Engineer: The target is a Zn-ribbon-containing, possibly RNA-binding protein from Bacteroidota, or perhaps one domain of it.

Target sequence: MKKEHTARRADTYTLKEAISELLNAYKLRGKFNETYLVASWSRIMGTAIANRTGRIYISNRKLFVQITSAPLKNELAMSKSKIIEILNREAREDVLDDVIFI

Starting nanobody, numbered sequentially along the chain: EVQLQESGGGLVQAGGSLRLSCAASGRTSSIYIDGWFRQAPGKEREFVAEINWEINFTYYADSVKGRFTISRDNAKNTVYLQMNSLKPEDTAVYYCAAELRSTGEYDYWGQGTQVTVSS

Here is the predicted structure of the unmutated complex.
Amino acid sequence: MKKEHTARRADTYTLKEAISELLNAYKLRGKFNETYLVASWSRIMGTAIANRTGRIYISNRKLFVQITSAPLKNELAMSKSKIIEILNREAREDVLDDVIFI
Amino acid sequence: EVQLQESGGGLVQAGGSLRLSCAASGRTSSIYIDGWFRQAPGKEREFVAEINWEINFTYYADSVKGRFTISRDNAKNTVYLQMNSLKPEDTAVYYCAAELRSTGEYDYWGQGTQVTVSS
């Protein structure tokens, strides 16, 4: 039995449908990368840093990370460039311009 | 499966130095973080130092910062803890441990090596 999606026209788009799909793909891609990076912080940085990490979020292409230890915060700030590089590599695209330790 | 084995412990006088080694074998490709912990008699095991190879970052407990240095020889799959200016308070069993990227927790531990620092 052939099952060609018999109730539809698989290869035809309306302009409205094409625009909607483009907007959804753009939105979903951006949200996925941010969610992935936030979820990946503990795994990438390890237990010692994760245990001293509070809130994490992305705003305006910057990753904000609350670090509950002032000495650790200072150490991480000195490694900022490398951390940005690794996080962008993990996302497989240039998502972050900066990491801000708060 | 990863196996870790410490060596290099011993007895040393205060002010002295020791270098601990932790040889890793088995499926070591999943390891991104190596660490050292210690446990003194009657105390909870405490964090000493770690090295994260992904971001090239080292982190030390305040009690050892400036005196201890963690390093790794990738060719030998061996992690080192260079302990300088040793104090009697550093007396403990020292354990090496490894974190797997997939879990973000120290899943593998060595059997420990005794370090005793005499006055």
């Amino acid at each position: 039995m052939k099952k060609e999606h018999t109730a539809r026209r698989a290869d035809t788009y309306t302009l409205k449908e094409a625009i909607s799909e483009l907007l959804n793909a753009y939105k979903l891609r951006g949200k996925f990368n941010e969610t992935y990076l936030v979820a990946s912080w503990s795994r990438i940085m390890g237990t010692a840093i994760a245990n001293r990490t509070g809130r994490i979020y992305i705003s305006n292409r910057k990753l904000f990370v609350q670090i509950t230890s002032a000495p650790l915060k200072n150490e991480l700030a000195m490694s900022k460039s490398k951390i940005i590089e690794i996080l962008n590599r993990e996302a497989r695209e240039d998502v972050l311009d900066d990491v801000i330790f708060i | 499966e990863v196996q870790l084995q410490e060596s290099g412990g011993g007895l040393v006088q205060a002010g002295g130095s020791l270098r601990l080694s932790c040889a890793a074998s088995g499926r070591t490709s999943s390891i991104y973080i190596d660490g050292w912990f210690r446990q003194a008699p009657g105390k909870e095991r405490e964090f000493v130092a770690e090295i994260n190879w992904e971001i090239n970052f080292t982190y030390y407990a305040d009690s050892v910062k400036g005196r201890f240095t963690i390093s790794r020889d990738n060719a030998k799959n061996t992690v080192y803890l260079q302990m300088n200016s040793l104090k009697p308070e550093d007396t403990a069993v020292y354990y090496c441990a490894a974190e797997l990227r997939s879990t973000g927790e120290y899943d593998y531990w060595g059997q420990g090596t005794q370090v005793t620092v005499s006055s």

Analyst: None of these binders has been made or tested, so every structure and outcome is a prediction.

Engineer: What happens if the binder's isoleucine 55 goes to phenylalanine and serine 102 to glycine?

Analyst: By the model, that mutant is far less likely to bind. Ile55, in CDR2, rests against the target's Met45 and Ile86, while Ser102, in CDR3, only grazes its Arg43. The mutant has no reliable placement on the target, and the two mutations can't be separated.

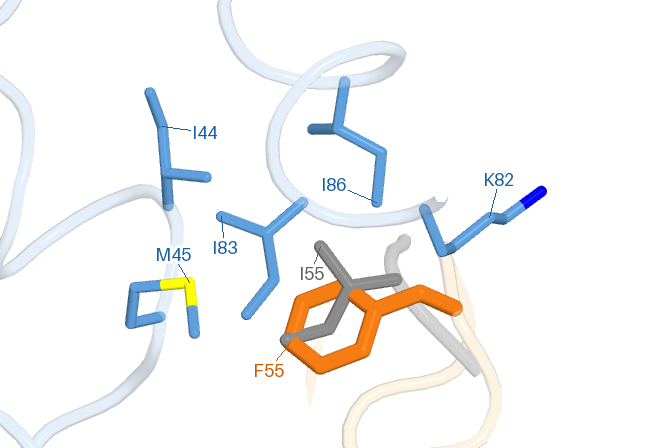
Isoleucine 55 to phenylalanine near the target's Met45 and Ile86, with the old side chain gray, the new one orange and target residues blue. Dashes in these pictures mark polar contacts in a single prediction; the text counts only contacts that most of the models share.

Engineer: And isoleucine 55 to tyrosine, alone?

Analyst: Binding again becomes much less likely in the model, with no convincing complex. The hydrophobic spot by the target's Met45 and Ile86 probably fits a branched aliphatic side chain better than a long, flat ring. The starting design remains the template, our best so far.

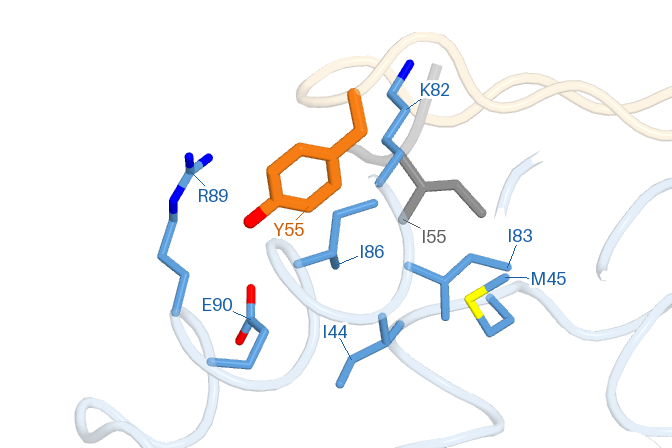
Isoleucine 55 to tyrosine, with the target's Met45, Ile83 and Ile86.

Engineer: What about tyrosine 32 to asparagine, in CDR1?

Analyst: The model finds it more likely to bind, and it becomes the template. Tyr32 has no lasting contact, whereas Asn32 hydrogen-bonds to the backbone of the target's Arg43. A short amide seems well suited to reaching that main chain. The binder's Ile55 also picks up packing against the target's Ile83.

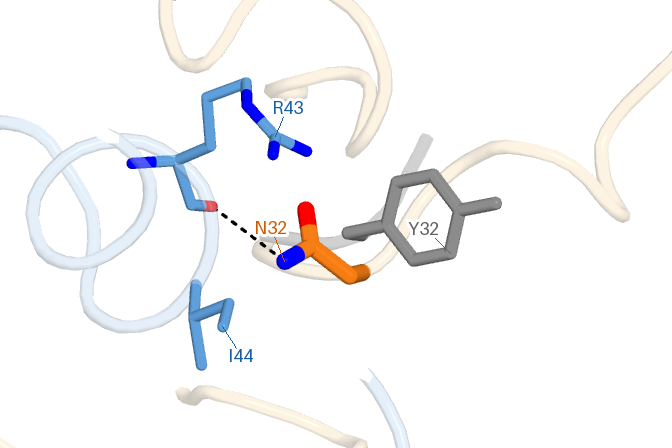
Tyrosine 32 to asparagine beside the target's Arg43 and Ile44.

Engineer: How does leucine 100 to aspartate fare?

Analyst: It is less likely to bind, by the model, so we drop it. Neither residue at this CDR3 position keeps contact with the target, but the binder's Asn32 loses its bond to the target's Arg43. Any effect is presumably indirect, through the neighboring loops.

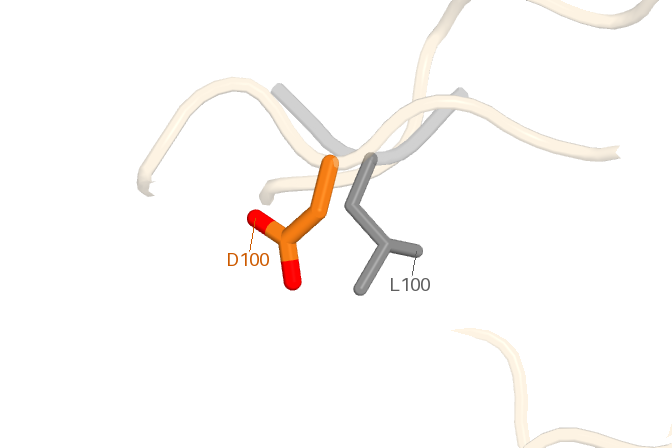
Leucine 100 to aspartate, with no target residue close enough to draw.

Engineer: Suppose tyrosine 59 goes to alanine.

Analyst: The predicted chance of binding falls steeply. Tyr59, in CDR2, lies against the target's Ala48, Ile49, Arg52 and Leu72 and hydrogen-bonds to Arg52. With alanine the model can't settle on a complex, perhaps because a methyl group covers too little of that surface.

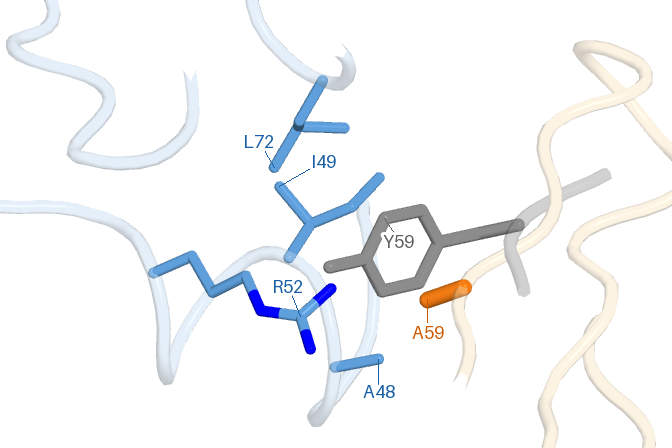
Tyrosine 59 to alanine, facing the target's Ala48, Ile49, Arg52 and Leu72.

Engineer: What do isoleucine 55 to tryptophan and glycine 104 to glutamate do together?

Analyst: They make binding far less likely, by the model. In the template, Ile55 nestles among the target's Met45, Lys82, Ile83 and Ile86, and the backbone of Gly104, in CDR3, hydrogen-bonds to its Thr47. No dependable arrangement emerges for the mutant. Another ring at 55 is suspect, though the glutamate may contribute.

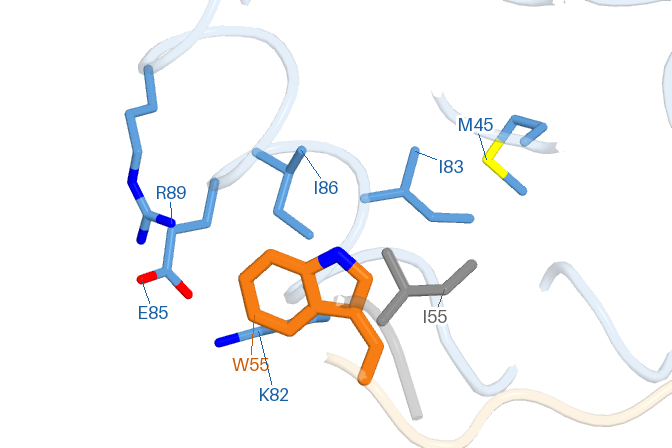
Isoleucine 55 to tryptophan, laid onto the earlier design's pose, near the target's Met45, Lys82, Ile83 and Ile86.

Engineer: And asparagine 52 to aspartate with serine 102 to histidine?

Analyst: This pair is also predicted to be much less likely to bind, and its position on the target is uncertain. The binder's Asn52, in CDR2, hydrogen-bonds to the backbone of the target's Ile44. Aspartate can't donate to a backbone carbonyl as an amide can, which might matter, but histidine also adds bulk where Ser102 brushes the target's Arg43.

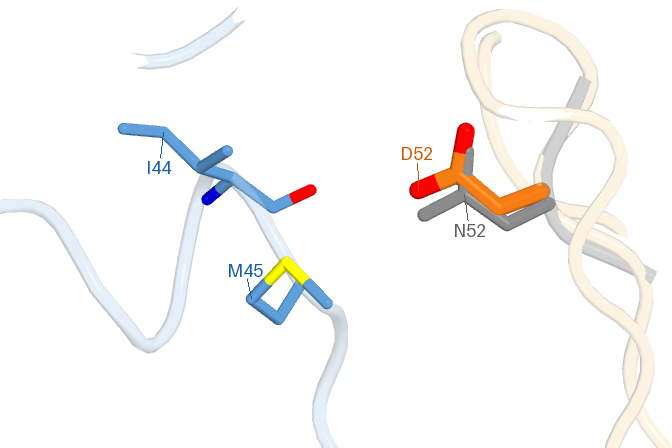
Asparagine 52 to aspartate beside the target's Ile44 and Met45.

Engineer: What comes of arginine 101 to isoleucine?

Analyst: The model rates it less likely to bind. Arg101, in CDR3, forms a salt bridge with the target's Glu90, while sitting near the like-charged Arg43 and bonding to it through its own backbone. Isoleucine keeps that backbone bond but gives up the bridge, and the binder's Asn32 lets go of Arg43. Removing the repulsion and gaining a bridge from the binder's Glu54 to the target's Arg89 apparently don't compensate.

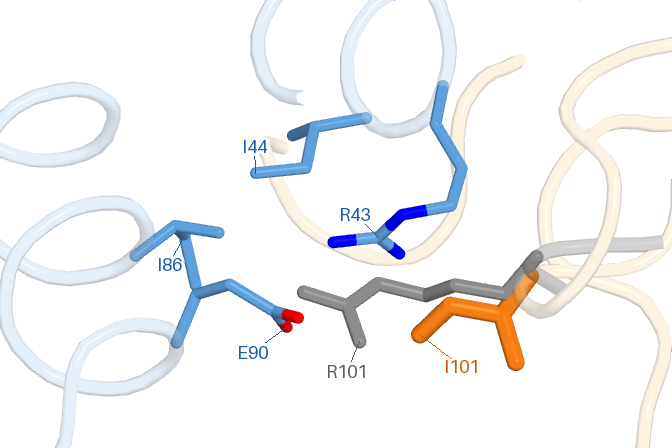
Arginine 101 to isoleucine, with the target's Arg43 and Glu90.

Engineer: How about aspartate 34 to threonine, in CDR1?

Analyst: That mutant is more likely to bind, by the model, and takes over as the template, keeping Asn32. Neither side chain holds a contact with the target, although the binder's Glu54 now packs against the target's Ile86. The contacts don't really explain the gain.

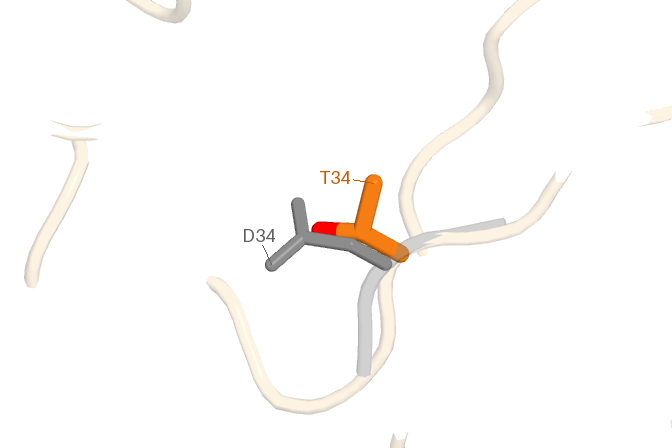
Aspartate 34 to threonine, with no target residue near enough to show.

Engineer: What if glutamate 50 and arginine 101 both go to tryptophan?

Analyst: Predicted binding becomes far less likely, with no trustworthy complex. Glu50, in CDR2, lightly touches the target's Met45, Ala48 and Ile49, where a large ring may not fit. Replacing Arg101 also removes the charge that pairs with the target's Glu90. Either could be responsible.

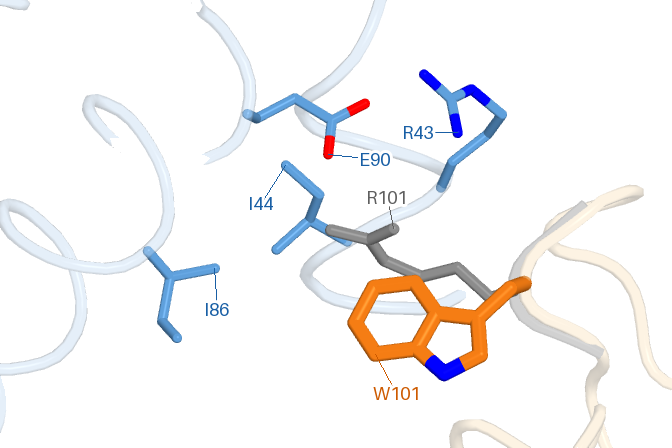
Arginine 101 to tryptophan, laid onto the earlier design's pose, near the target's Arg43 and Glu90.

Engineer: And leucine 100 to aspartate, now that the template has Thr34?

Analyst: This time the modelled likelihood of binding is about unchanged, and the template stays. Position 100 still makes no steady contact either way. The earlier penalty may have depended on having Asp34 as well, but the contacts can't establish that.

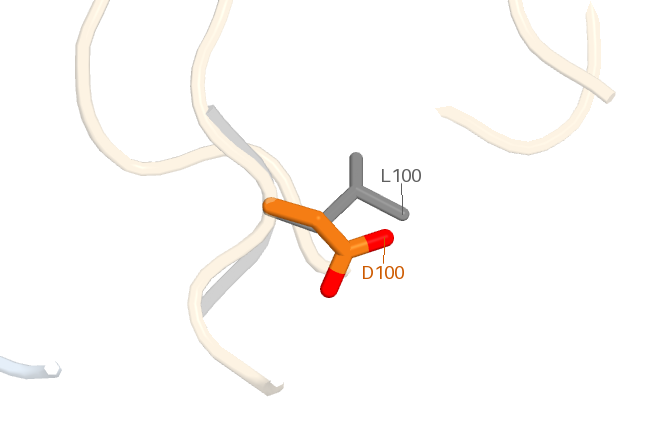
Leucine 100 to aspartate, again with no target residue in drawing range.

Engineer: What does arginine 101 to glutamate do?

Analyst: It leaves the binder much less likely to bind, by the model. The salt bridge to the target's Glu90 disappears, and Glu101 only skims its Arg43. New packing elsewhere, of the binder's Ile33 on the target's Gly46 and Phe57 on its Ile49, doesn't rescue it. Together with the isoleucine mutant, this suggests that complementing Glu90 matters more than avoiding Arg43.

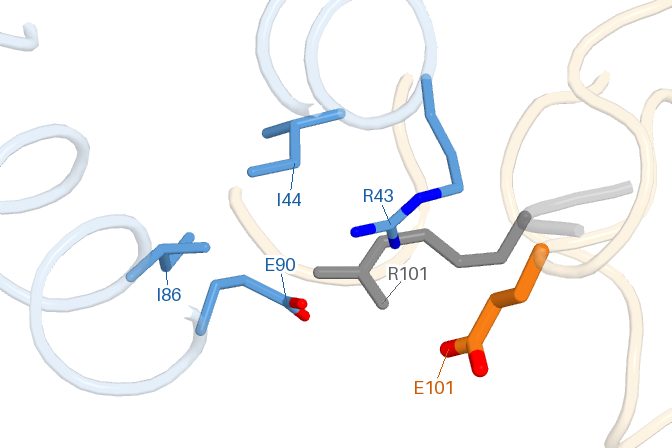
Arginine 101 to glutamate, with the target's Arg43, Ile44 and Glu90.

Engineer: What about phenylalanine 57 to tyrosine, in CDR2?

Analyst: The chance of binding drops sharply in the model. Phe57 lies against the target's Leu72, Glu75 and Leu76. Tyr57 hydrogen-bonds to the backbone of the target's Met45 and packs on Ile49 and Leu76, leaving Leu72 and Glu75. Satisfying the hydroxyl may pull the ring out of a better hydrophobic fit, so an extra hydrogen bond needn't help.

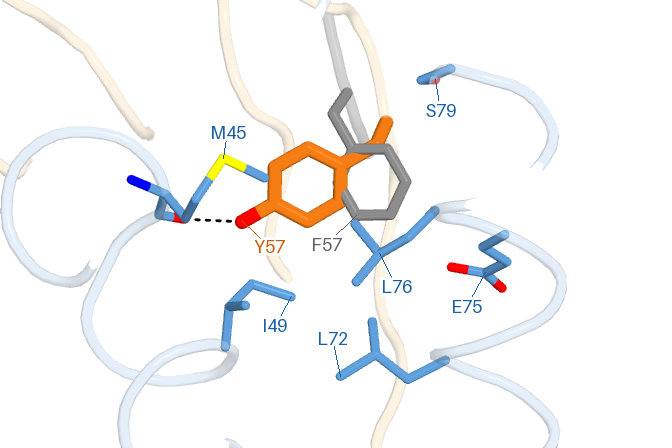
Phenylalanine 57 to tyrosine among the target's Met45, Ile49, Leu72, Glu75 and Leu76.

Engineer: And tryptophan 53 to leucine with tyrosine 59 to valine?

Analyst: By the model this mutant is more likely to bind, so both mutations enter the template. Position 53, in CDR2, has no steady contact before or after. Val59 keeps the packing on the target's Ala48 and Ile49 but gives up Arg52 and Leu72. The binder's Glu50 now packs on the target's Ala48 and bonds to its backbone, and Ile33 meets the target's Gly46, while Gly104 loses its bond to Thr47. Valine may preserve coverage that alanine couldn't, though neither mutation can be credited alone.

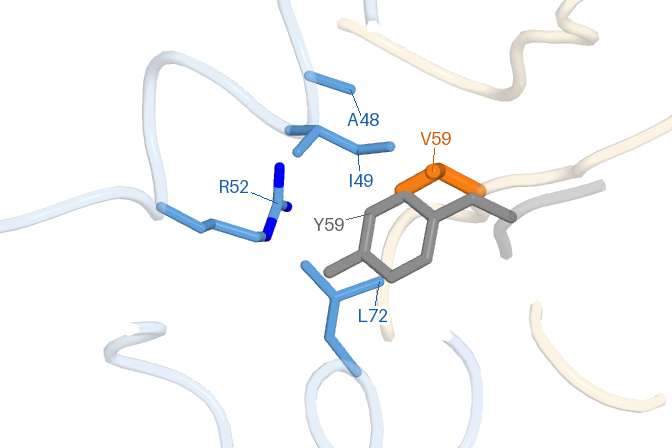
Tyrosine 59 to valine, facing the target's Ala48, Ile49, Arg52 and Leu72.

Engineer: How do isoleucine 33 to threonine and glutamate 99 to proline fare?

Analyst: The model makes that mutant far less likely to bind. Glu99, in CDR3, hydrogen-bonds to both the side chain and backbone of the target's Thr47, and proline loses these bonds. Thr33, in CDR1, hardly reaches the target's Gly46, where Ile33 packs. The binder's Glu50 moves onto Gly46, but Phe57 loses the target's Ser79. Both mutations remove contacts, so both are suspects.

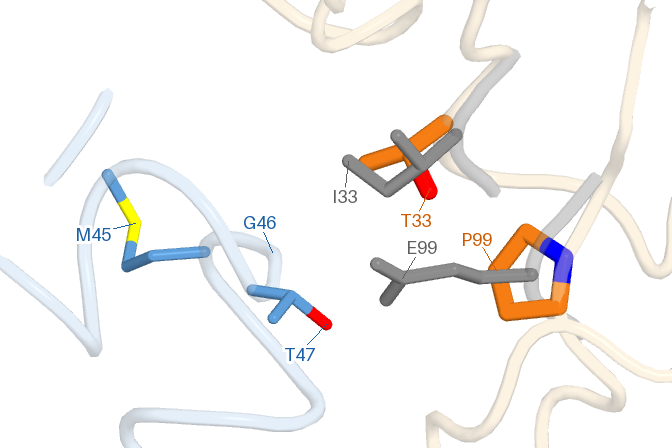
Isoleucine 33 to threonine and glutamate 99 to proline, near the target's Met45, Gly46 and Thr47.

Engineer: And glutamate 99 to proline with glycine 104 to tyrosine?

Analyst: Here too, binding is predicted to be much less likely. Pro99 again abandons the target's Thr47. Unlike the marginal Gly104, Tyr104 packs on the target's Arg43 and bonds to Thr47 through its backbone, and the binder's Asn52 gains a bond to the target's Met45 backbone. But Asn32 loses the target's Arg43 and Ile44, and Ile33 loses Gly46. Proline is common to both of these mutants, which implicates it without isolating it.

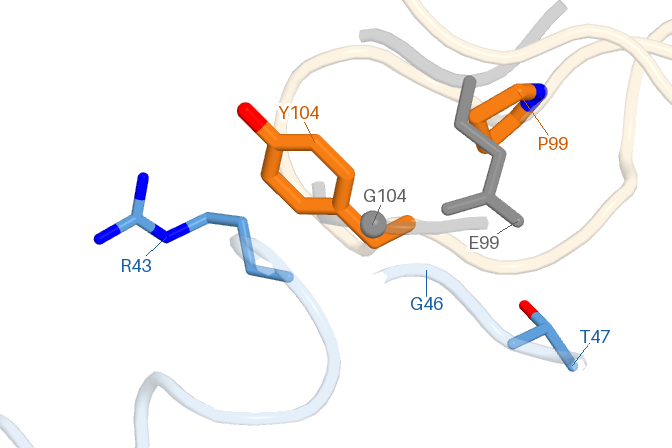
Glycine 104 to tyrosine and glutamate 99 to proline, near the target's Arg43, Gly46 and Thr47.

Engineer: Which design comes out best overall?

Analyst: The one with tyrosine 32 to asparagine, aspartate 34 to threonine, tryptophan 53 to leucine and tyrosine 59 to valine. By the model it is far more likely to bind than the start, though confidence in its interface is only moderate.

Its sequence is: EVQLQESGGGLVQAGGSLRLSCAASGRTSSINITGWFRQAPGKEREFVAEINLEINFTVYADSVKGRFTISRDNAKNTVYLQMNSLKPEDTAVYYCAAELRSTGEYDYWGQGTQVTVSS

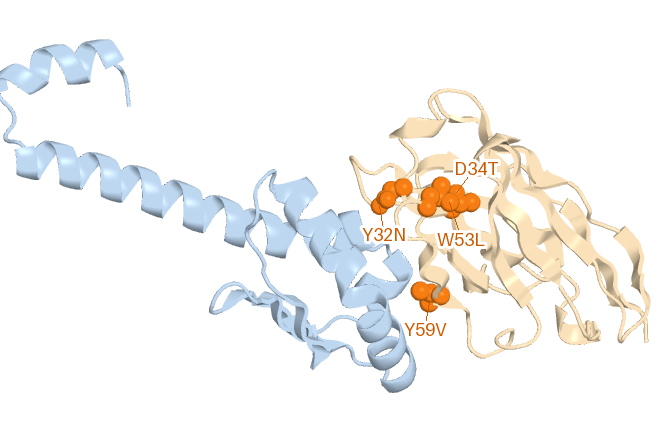
The final complex, target pale blue and binder pale orange, with side chains that differ from the start as orange spheres.

Engineer: So what does this target want from a binder?

Analyst: The predictions favor polar partners along the target's Arg43 to Ala48. The binder's Asn32 and Asn52 offer short amides to the backbone at Arg43 and Ile44, Glu99 holds Thr47, and Glu50 bonds to Ala48. Around them, the binder's Ile33, Phe47 and Tyr106 pack on the target's Gly46, Ala48 and Thr47, respectively.

On the helical surface, they favor closely fitted hydrophobic groups: isoleucine at binder position 55 against the target's Met45 and Ile86, phenylalanine at 57 against Ile49, Leu72 and Leu76, and something larger than alanine at 59 over Ala48 and Ile49. For charge, the binder's Arg101 pairs with the target's Glu90, and its Glu54 with Arg89.

They argue against aromatic rings at binder position 55, a hydroxyl on the ring at 57, losing or reversing the charge at 101 and, less certainly, proline at 99.